Editing a minibinder against an RNA 2',3'-cyclic phosphodiesterase

The target was an RNA 2',3'-cyclic phosphodiesterase from Propionibacteriales, or possibly one domain of it.

Target sequence: MMRLFAAARLPHDVRAHVEARVAPLREALPDWRWVRPEQWHLTLAFFGEVDEPRVAELDRRISRAAGRHSPFSLRLGGLGAFGSARRATVLWVGIEGDRGAVRALTGSVAAGGRRTGIAMEERRYRPHVTLARHRTPVDLSGTDALGRDCTGPTWSVTDFVLVESRLGPQVEHLERARYRLGPA

The site spanned several strands and their neighbouring loops, an arginine-rich surface that also held acidic and nonpolar residues. The binder was a 63-residue miniprotein.

Starting sequence: MELTRKEWSEVLNKLAKELKKKPLSRAELRKLFAEIMGPKATDKFFDAQIDNLQDMGYAEYIV

Folding the sequences together gives this model.
């Protein structure tokens, strides 16, 4: 059994932009668990636990799905939180730009998972990049954390990755495959 | 004491199944975790499972 998800990584210049914008927040929120900038990603689909014999089929179906989509443009939106401002457990930056294109890619990738026999979660897709987590709710309403402008550069999504999440006392992420999108 | 990957996955899947039914507080999840794990239910392992649930996309359902 392998725990797998599909994700698009952020380009170096986009990561640097976010890093610079959130640096004061990292200093103000030292007890939060900050995701390392090189690990920031846009999740496209969660496959969950996949039987190892099915991984090869999943890989083929996701590769075919990627080939059906052209590169598209995204940009960073504003900062937000899961929970509420008074009970925040996740700090994230939103995704703007060609939201229709990322939704279509996500749908195709999820369909590839379903055709492999994976019971895919039926959740509304909310594109975001997780920046930091806290294990208990924190009241951020008295700070300007959520008011910070992280709106930033536009970039082209040209590929995405299949990642294995190895569970344990510390979660490890291992890139298993990379898929280029089709021609423009 | 260490848990196997299979044990980590089984507990995680049970917690996620309950989160699919309705949002749960951290305290409610801790209680479920303790019921599943018995003597192995340490805060260290529970904190790691909260991290895993958040990574799976259940963060907005943990209230």
């Amino acid at each position: 059994m392998m725990r797998l998800f599909a994700a698009a990584r952020l380009p170096h210049d986009v990561r640097a932009h976010v890093e610079a914008r959130v640096a004061p927040l990292r200093e103000a929120l030292p007890d939060w668990r900050w995701v390392r900038p090189e690990q920031w990603h846009l999740t496209l689909a969660f496959f969950g636990e996949v039987d190892e014999p099915r991984v090869a089929e999943l890989d083929r179906r996701i590769s075919r799905a990627a080939g059906r989509h052209s590169p598209f443009s995204l940009r960073l939106g504003g900062l937000g939180a899961f929970g509420s401002a008074r009970r925040a457990t996740v700090l994230w930056v939103g995704i703007e730009g060609d939201r229709g294109a990322v939704r279509a890619l996500t749908g195709s990738v999820a369909a590839g998972g379903r055709r492999t026999g994976i019971a895919m979660e039926e959740r509304r897709y909310r594109p975001h990049v997780t920046l930091a987590r806290h294990r208990t709710p924190v009241d951020l309403s008295g700070t300007d954390a959520l008011g910070r402008d992280c709106t930033g550069p536009t970039w082209s999504v040209t590929d995405f990755v299949l990642v294995e999440s190895r569970l344990g006392p510390q979660v490890e992420h291992l890139e298993r495959a990379r898929y280029r999108l089709g021609p423009a | 004491m260490e848990l196997t990957r299979k044990e980590w996955s089984e507990v995680l899947n049970k917690l996620a199944k309950e989160l699919k039914k309705k949002p749960l507080s951290r305290a409610e999840l801790r209680k479920l975790f303790a019921e599943i794990m018995g003597p192995k239910a340490t805060d260290k392992f529970f904190d790691a499972q909260i991290d895993n649930l958040q990574d799976m996309g259940y963060a907005e359902y943990i209230v």

Every structure and binding effect here was computed rather than measured, and could be mistaken. Each design made one edit to the parent, the best binder up to that point.

1. We began with p.Ala48Gly, in the binder's third helix, and predicted affinity was essentially unchanged. Neither this design nor the starting binder could be placed on the target with confidence, so removing the methyl group had no interpretable effect on contacts.

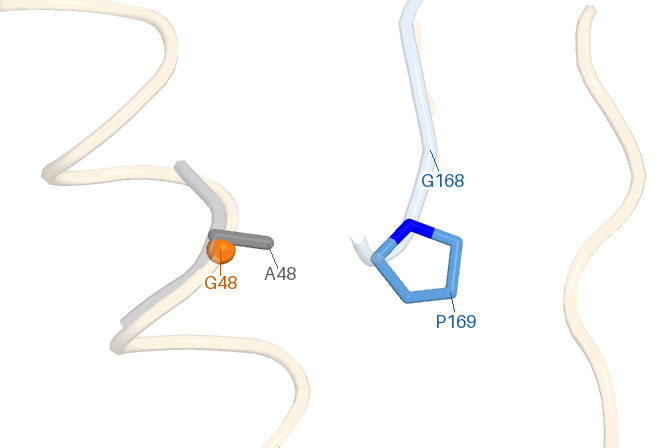
The p.Ala48Gly edit near target Gly168 and Pro169, with the old side chain gray, the new one orange and target residues blue. Only one of the repeated predictions is pictured each time, with dashes for its possible hydrogen bonds; the description keeps to bonds found in a majority of the models.

2. With p.Gln54Tyr, in the same helix, the design was predicted to bind about as well as the parent. An aromatic ring in place of an amide left the docking uncertain.

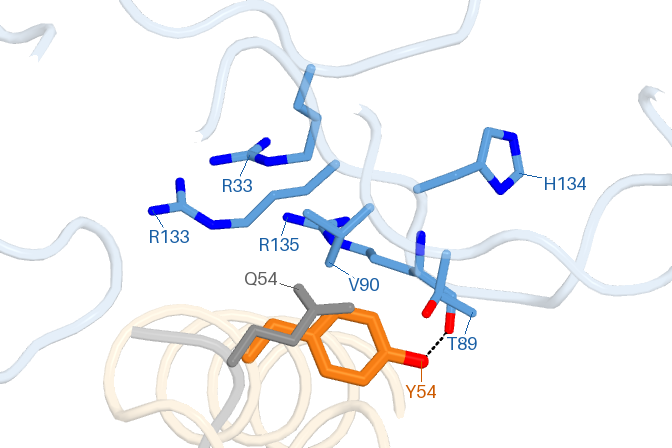
The p.Gln54Tyr edit with target Val90, Arg133 and His134 among the residues drawn.

3. Next came p.Ala48Val, which performed much like the parent in silico. Enlarging this side chain did no more to settle the binder's position than removing it had.

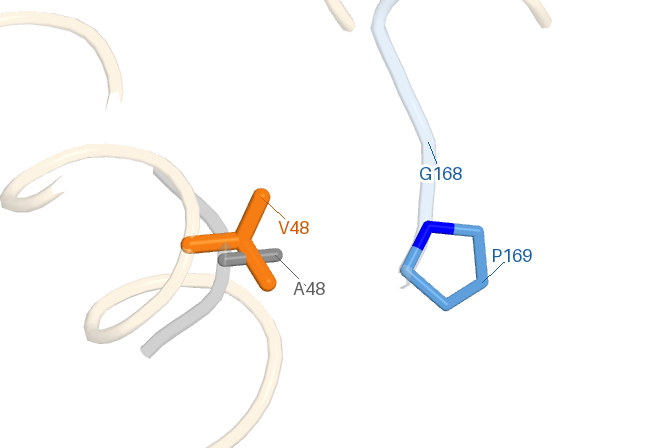
The p.Ala48Val edit beside target Gly168 and Pro169.

4. In the second helix, p.Arg26Asn left predicted affinity about level. It removed a positive charge, but no dependable binding mode emerged.

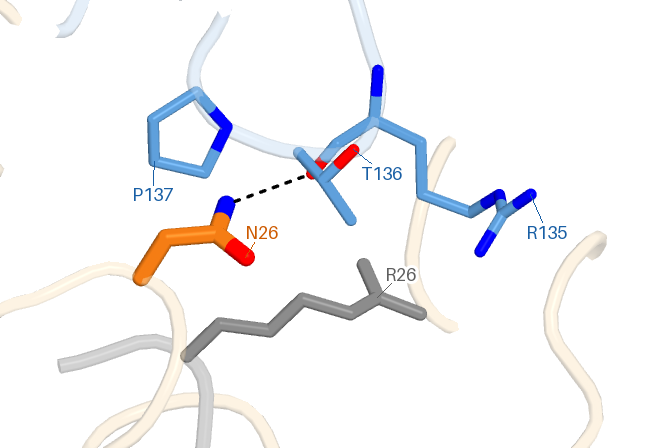
The p.Arg26Asn edit with target Arg135, Thr136 and Pro137.

5. In the first helix, p.Asn13Tyr gave a comparable predicted binder. The placement was still unreliable with the bulkier residue, and the starting sequence remained the parent.

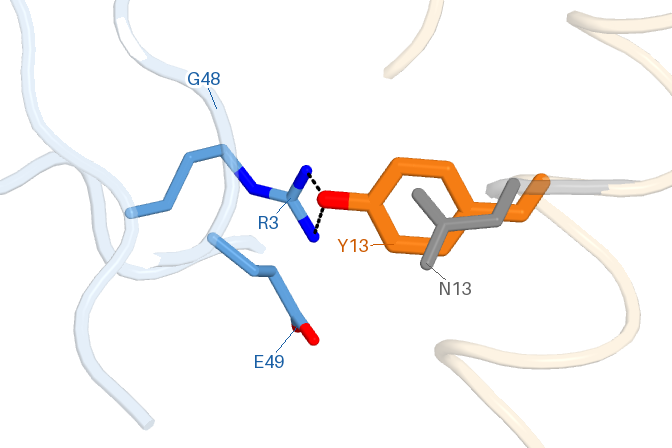
The p.Asn13Tyr edit with target Arg3, Gly48 and Glu49.

6. The p.Ile50Pro design was predicted to bind worse. There were no trustworthy contacts to compare, but proline lacks a backbone NH and may have disrupted the third helix.

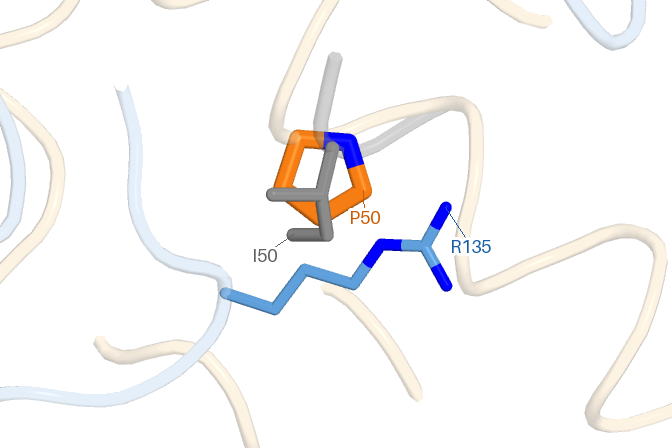
The p.Ile50Pro edit beside target Arg135.

7. At the binder's C-terminal tip, p.Val63Asp underperformed in silico. A nonpolar loop residue became acidic, but with both versions docked uncertainly, contacts offered no explanation.

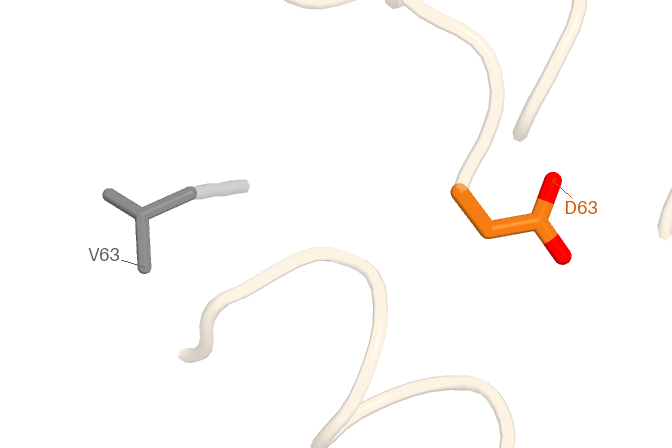
The p.Val63Asp edit, with the old binder laid onto the new pose and no target residue near enough to draw.

8. Back in the third helix, p.Asp51Glu made a better predicted binder. A credible complex now appeared, with Glu51 resting against target Arg33 and Arg135 and forming salt bridges to them. Since the charge was unchanged, glutamate's extra methylene and greater preference for helices plausibly helped. This design became the parent.

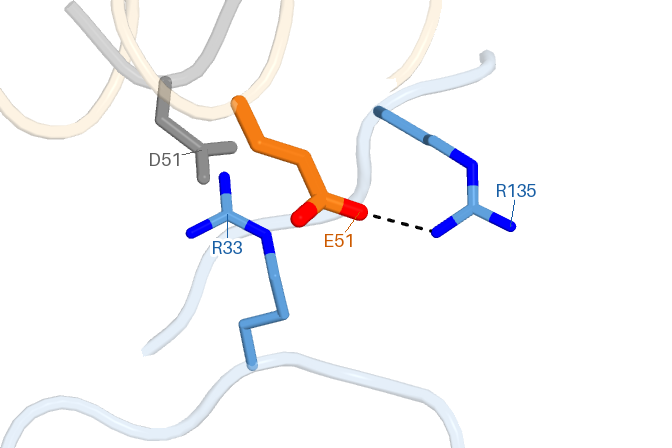
The p.Asp51Glu edit with target Arg33 and Arg135.

9. For p.Ile50Thr, predicted affinity was lower. The parent's Ile50 had leaned on target Arg135, and with threonine the docking became uncertain again. Threonine, like proline before it, is less hydrophobic and less suited to a helix than isoleucine, and either property could have mattered.

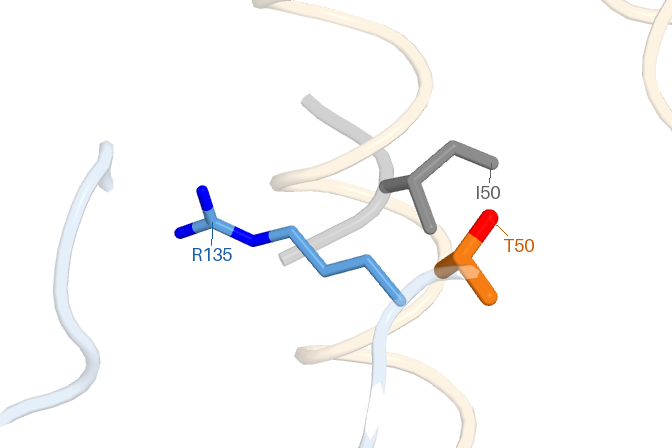
The p.Ile50Thr edit beside target Arg135.

10. The p.Lys20Arg design, edited in the first helix, was predicted to bind far better. Lys20 had hydrogen-bonded to the backbone of target Phe47, whereas Arg20 lay against target Glu121 in a salt bridge. Arginine's broad guanidinium group pairs well with a carboxylate, which probably outweighed the accompanying loss of binder Ile50's contact with target Arg135. The edit was carried forward.

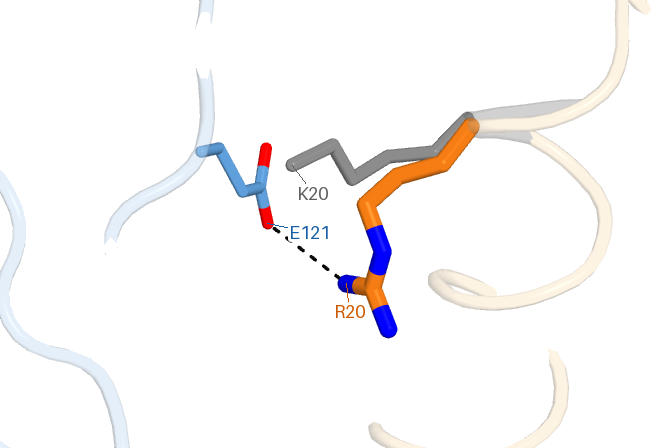
The p.Lys20Arg edit with target Glu121, the old binder laid onto the new pose.

11. With p.Ser9Asn, also in the first helix, predicted affinity was much lower. Ser9 had only grazed target Arg3, Glu49 and Leu167, while Asn9 hydrogen-bonded to Arg3. Elsewhere, binder Asp55 gained a hydrogen bond to target Ser165, and binder Met56 shifted from that serine to Leu167. Binder Trp8 lost contact with target Leu167, as did binder Ala48 with target Pro169. The cost seemed to lie in this rearrangement rather than in asparagine itself.

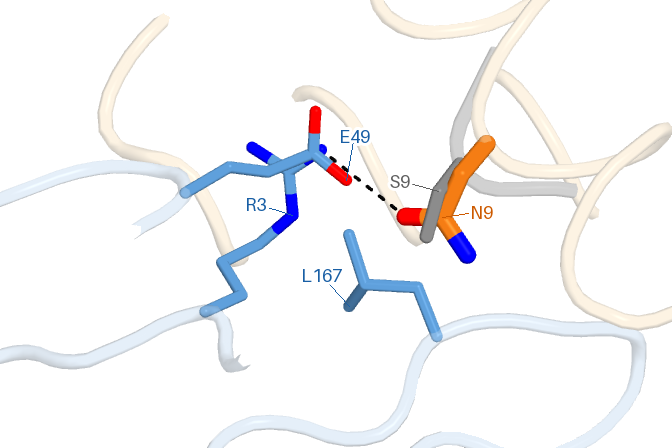
The p.Ser9Asn edit with target Arg3, Glu49 and Leu167.

12. The third-helix edit p.Asp55Thr gave a far poorer predicted binder. Asp55 had formed a salt bridge with target Arg133, hydrogen-bonded to His173 and nestled against Val171. Neutral threonine could not supply that ion pair, perhaps explaining why the complex was no longer modelled reliably.

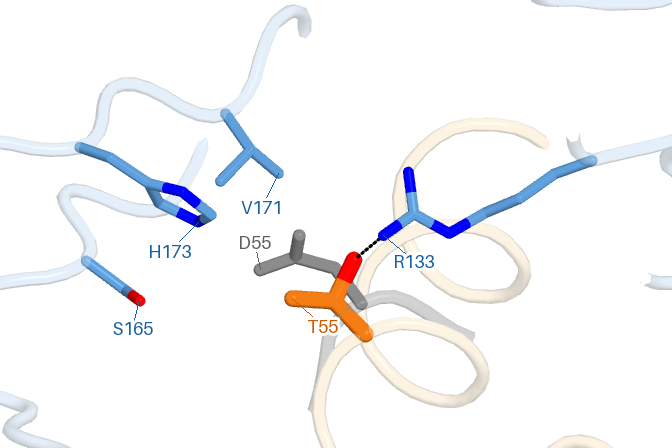
The p.Asp55Thr edit with target Arg133, Ser165, Val171 and His173.

13. The p.Asn13Asp design underperformed badly in silico. Asn13 had hydrogen-bonded to target Arg3 and Glu49, while Asp13 made only a salt bridge to Arg3. Binder Ser9 picked up hydrogen bonds to that target pair, but binder Asn52, Asp55 and Met56 lost contacts with target Gly168, Val171 and Arg3, respectively. An amide both donates and accepts hydrogen bonds, whereas the carboxylate probably repelled Glu49.

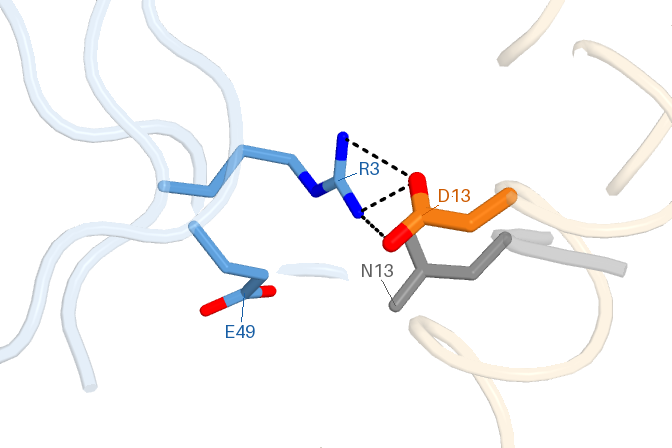
The p.Asn13Asp edit with target Arg3 and Glu49.

14. For p.Trp8Phe, in the first helix, predicted affinity was sharply lower. Trp8 had covered the target loop of Leu167, Gly168 and Pro169, and with phenylalanine no convincing placement remained. The smaller ring presumably offered too little surface for that loop.

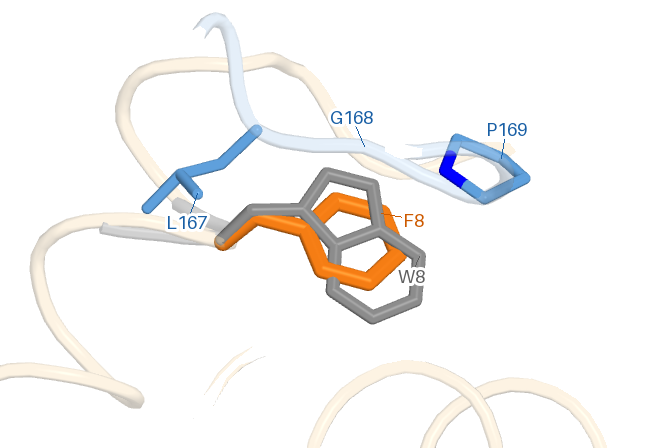
The p.Trp8Phe edit with target Leu167, Gly168 and Pro169.

15. In the third helix, p.Met56Gln outperformed the parent in silico by a wide margin. Met56 had simply rested on target Arg3 and Ser165. Gln56 hydrogen-bonded to both, lay against Arg3 and Leu167, and bonded to target Arg123 through its backbone. Binder Ser9 also gained hydrogen bonds to target Arg3 and Glu49, and binder Asp47 traded packing on target Arg135 for a backbone hydrogen bond. An amide apparently suited these polar surroundings better than a thioether. This became the new parent.

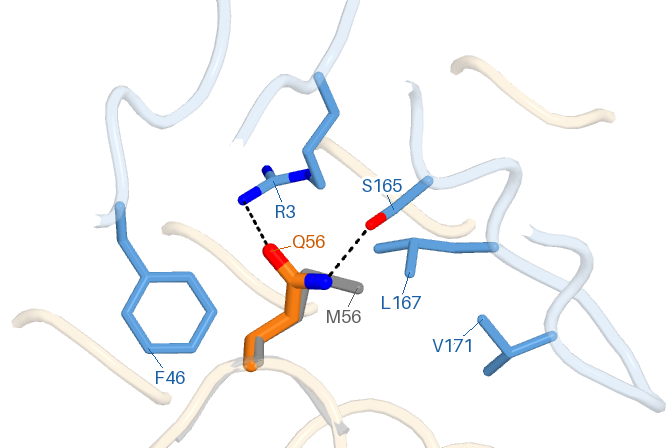
The p.Met56Gln edit with target Arg3, Phe46, Ser165, Leu167 and Val171.

16. The p.Glu51Leu design was predicted to bind about equally well, and the parent stayed. Leucine gave up the salt bridges to target Arg33 and Arg135 but pressed against both side chains, while binder Asp47 reverted from backbone bonding to packing on Arg135. Charge therefore looked dispensable in this background. What glutamate and leucine shared, relative to aspartate, was more nonpolar surface and a stronger helix preference.

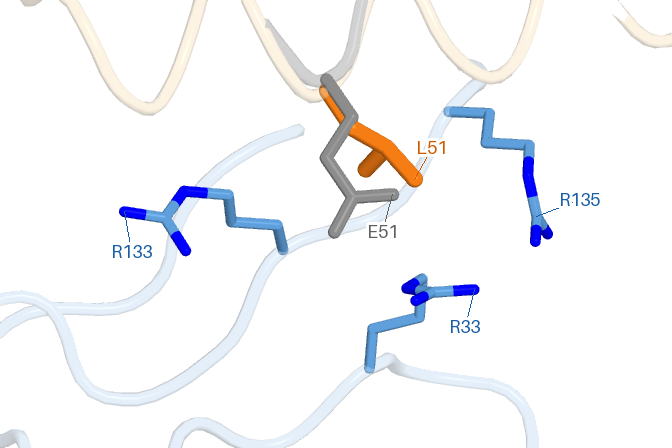
The p.Glu51Leu edit with target Arg33, Arg133 and Arg135.

17. With p.Gln56Glu, the design was a much poorer predicted binder. Glu56 formed a salt bridge to target Arg3, touched Phe46 and kept the backbone bond to Arg123, but lost glutamine's contacts with Ser165 and Leu167. Binder Asn13 let go of target Glu49. At target Arg135, binder Ile50 lost contact and binder Asp47 swapped its backbone bond for packing. As at binder position 13, an ion pair with Arg3 seemed a poor substitute for an amide's hydrogen bonds.

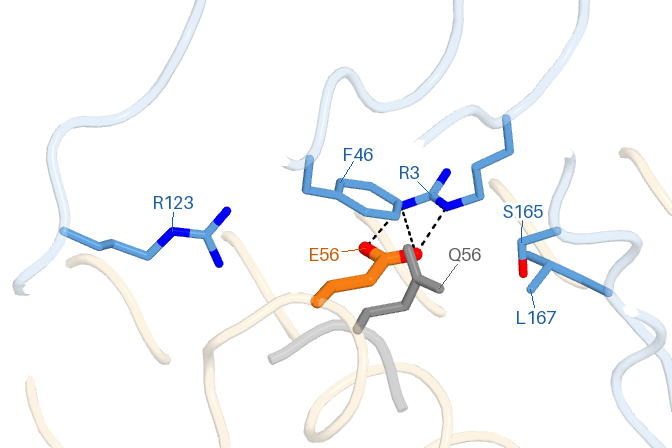
The p.Gln56Glu edit with target Arg3, Phe46, Arg123, Ser165 and Leu167.

18. When p.Ser9Asn was made on the Gln56 parent, predicted affinity hardly moved, and serine was retained. Ser9 had hydrogen-bonded to target Arg3 and Glu49. Asn9 kept the bond to Arg3 and sat against Glu49 and Leu167, while binder Asp47 again switched to packing on target Arg135. Unlike in design 11, binder Trp8 and Ala48 held their contacts, suggesting that the edit's effect depended on the surrounding interface.

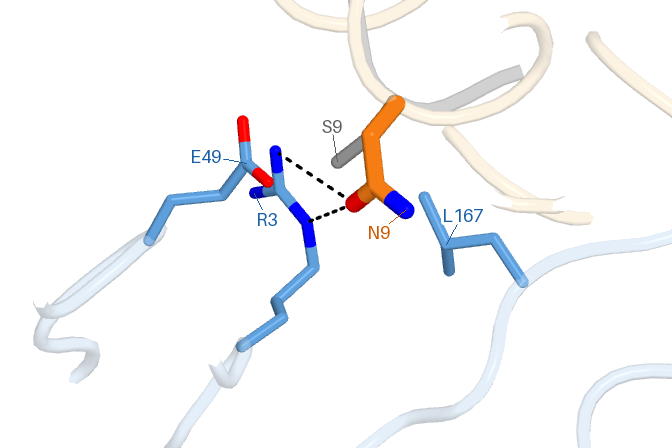
The p.Ser9Asn edit in the Gln56 parent, with target Arg3, Glu49 and Leu167.

The best overall was design 15, carrying p.Asp51Glu, p.Lys20Arg and p.Met56Gln. It was predicted to bind far better than the starting binder, with a confidently modelled interface.

Final sequence: MELTRKEWSEVLNKLAKELRKKPLSRAELRKLFAEIMGPKATDKFFDAQIENLQDQGYAEYIV

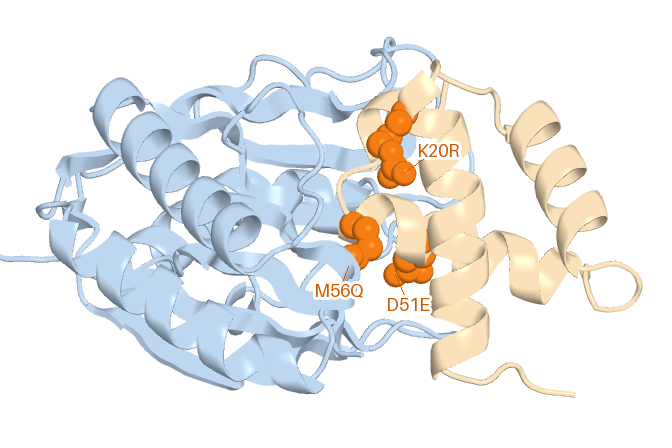
The whole final complex, with the target pale blue, the binder pale orange and side chains that differ from the start as orange spheres.

So what did this target want? The predictions favored a large aromatic at binder position 8 over the target's Leu167 to Pro169 loop, arginine at 20 opposite target Glu121, and aspartate at 55 beside target Arg133 and His173. Around target Arg3, they favored neutral amides at binder positions 13 and 56, which could also bond to target Glu49 and Ser165, respectively. Near target Arg135, they favored isoleucine at binder position 50 and either glutamate or leucine at 51.

Binder Arg26, Ala48 and Gln54 also touched the target, but were varied only before the docking was reliable, so their preferences remained open. The predictions argued against shrinking binder Trp8, putting proline or threonine at 50, or threonine at 55, and made serine the safer choice at 9. Above all, they disfavored adding acids merely because arginines were near: at binder positions 13 and 56, a new salt bridge came with much lower predicted affinity.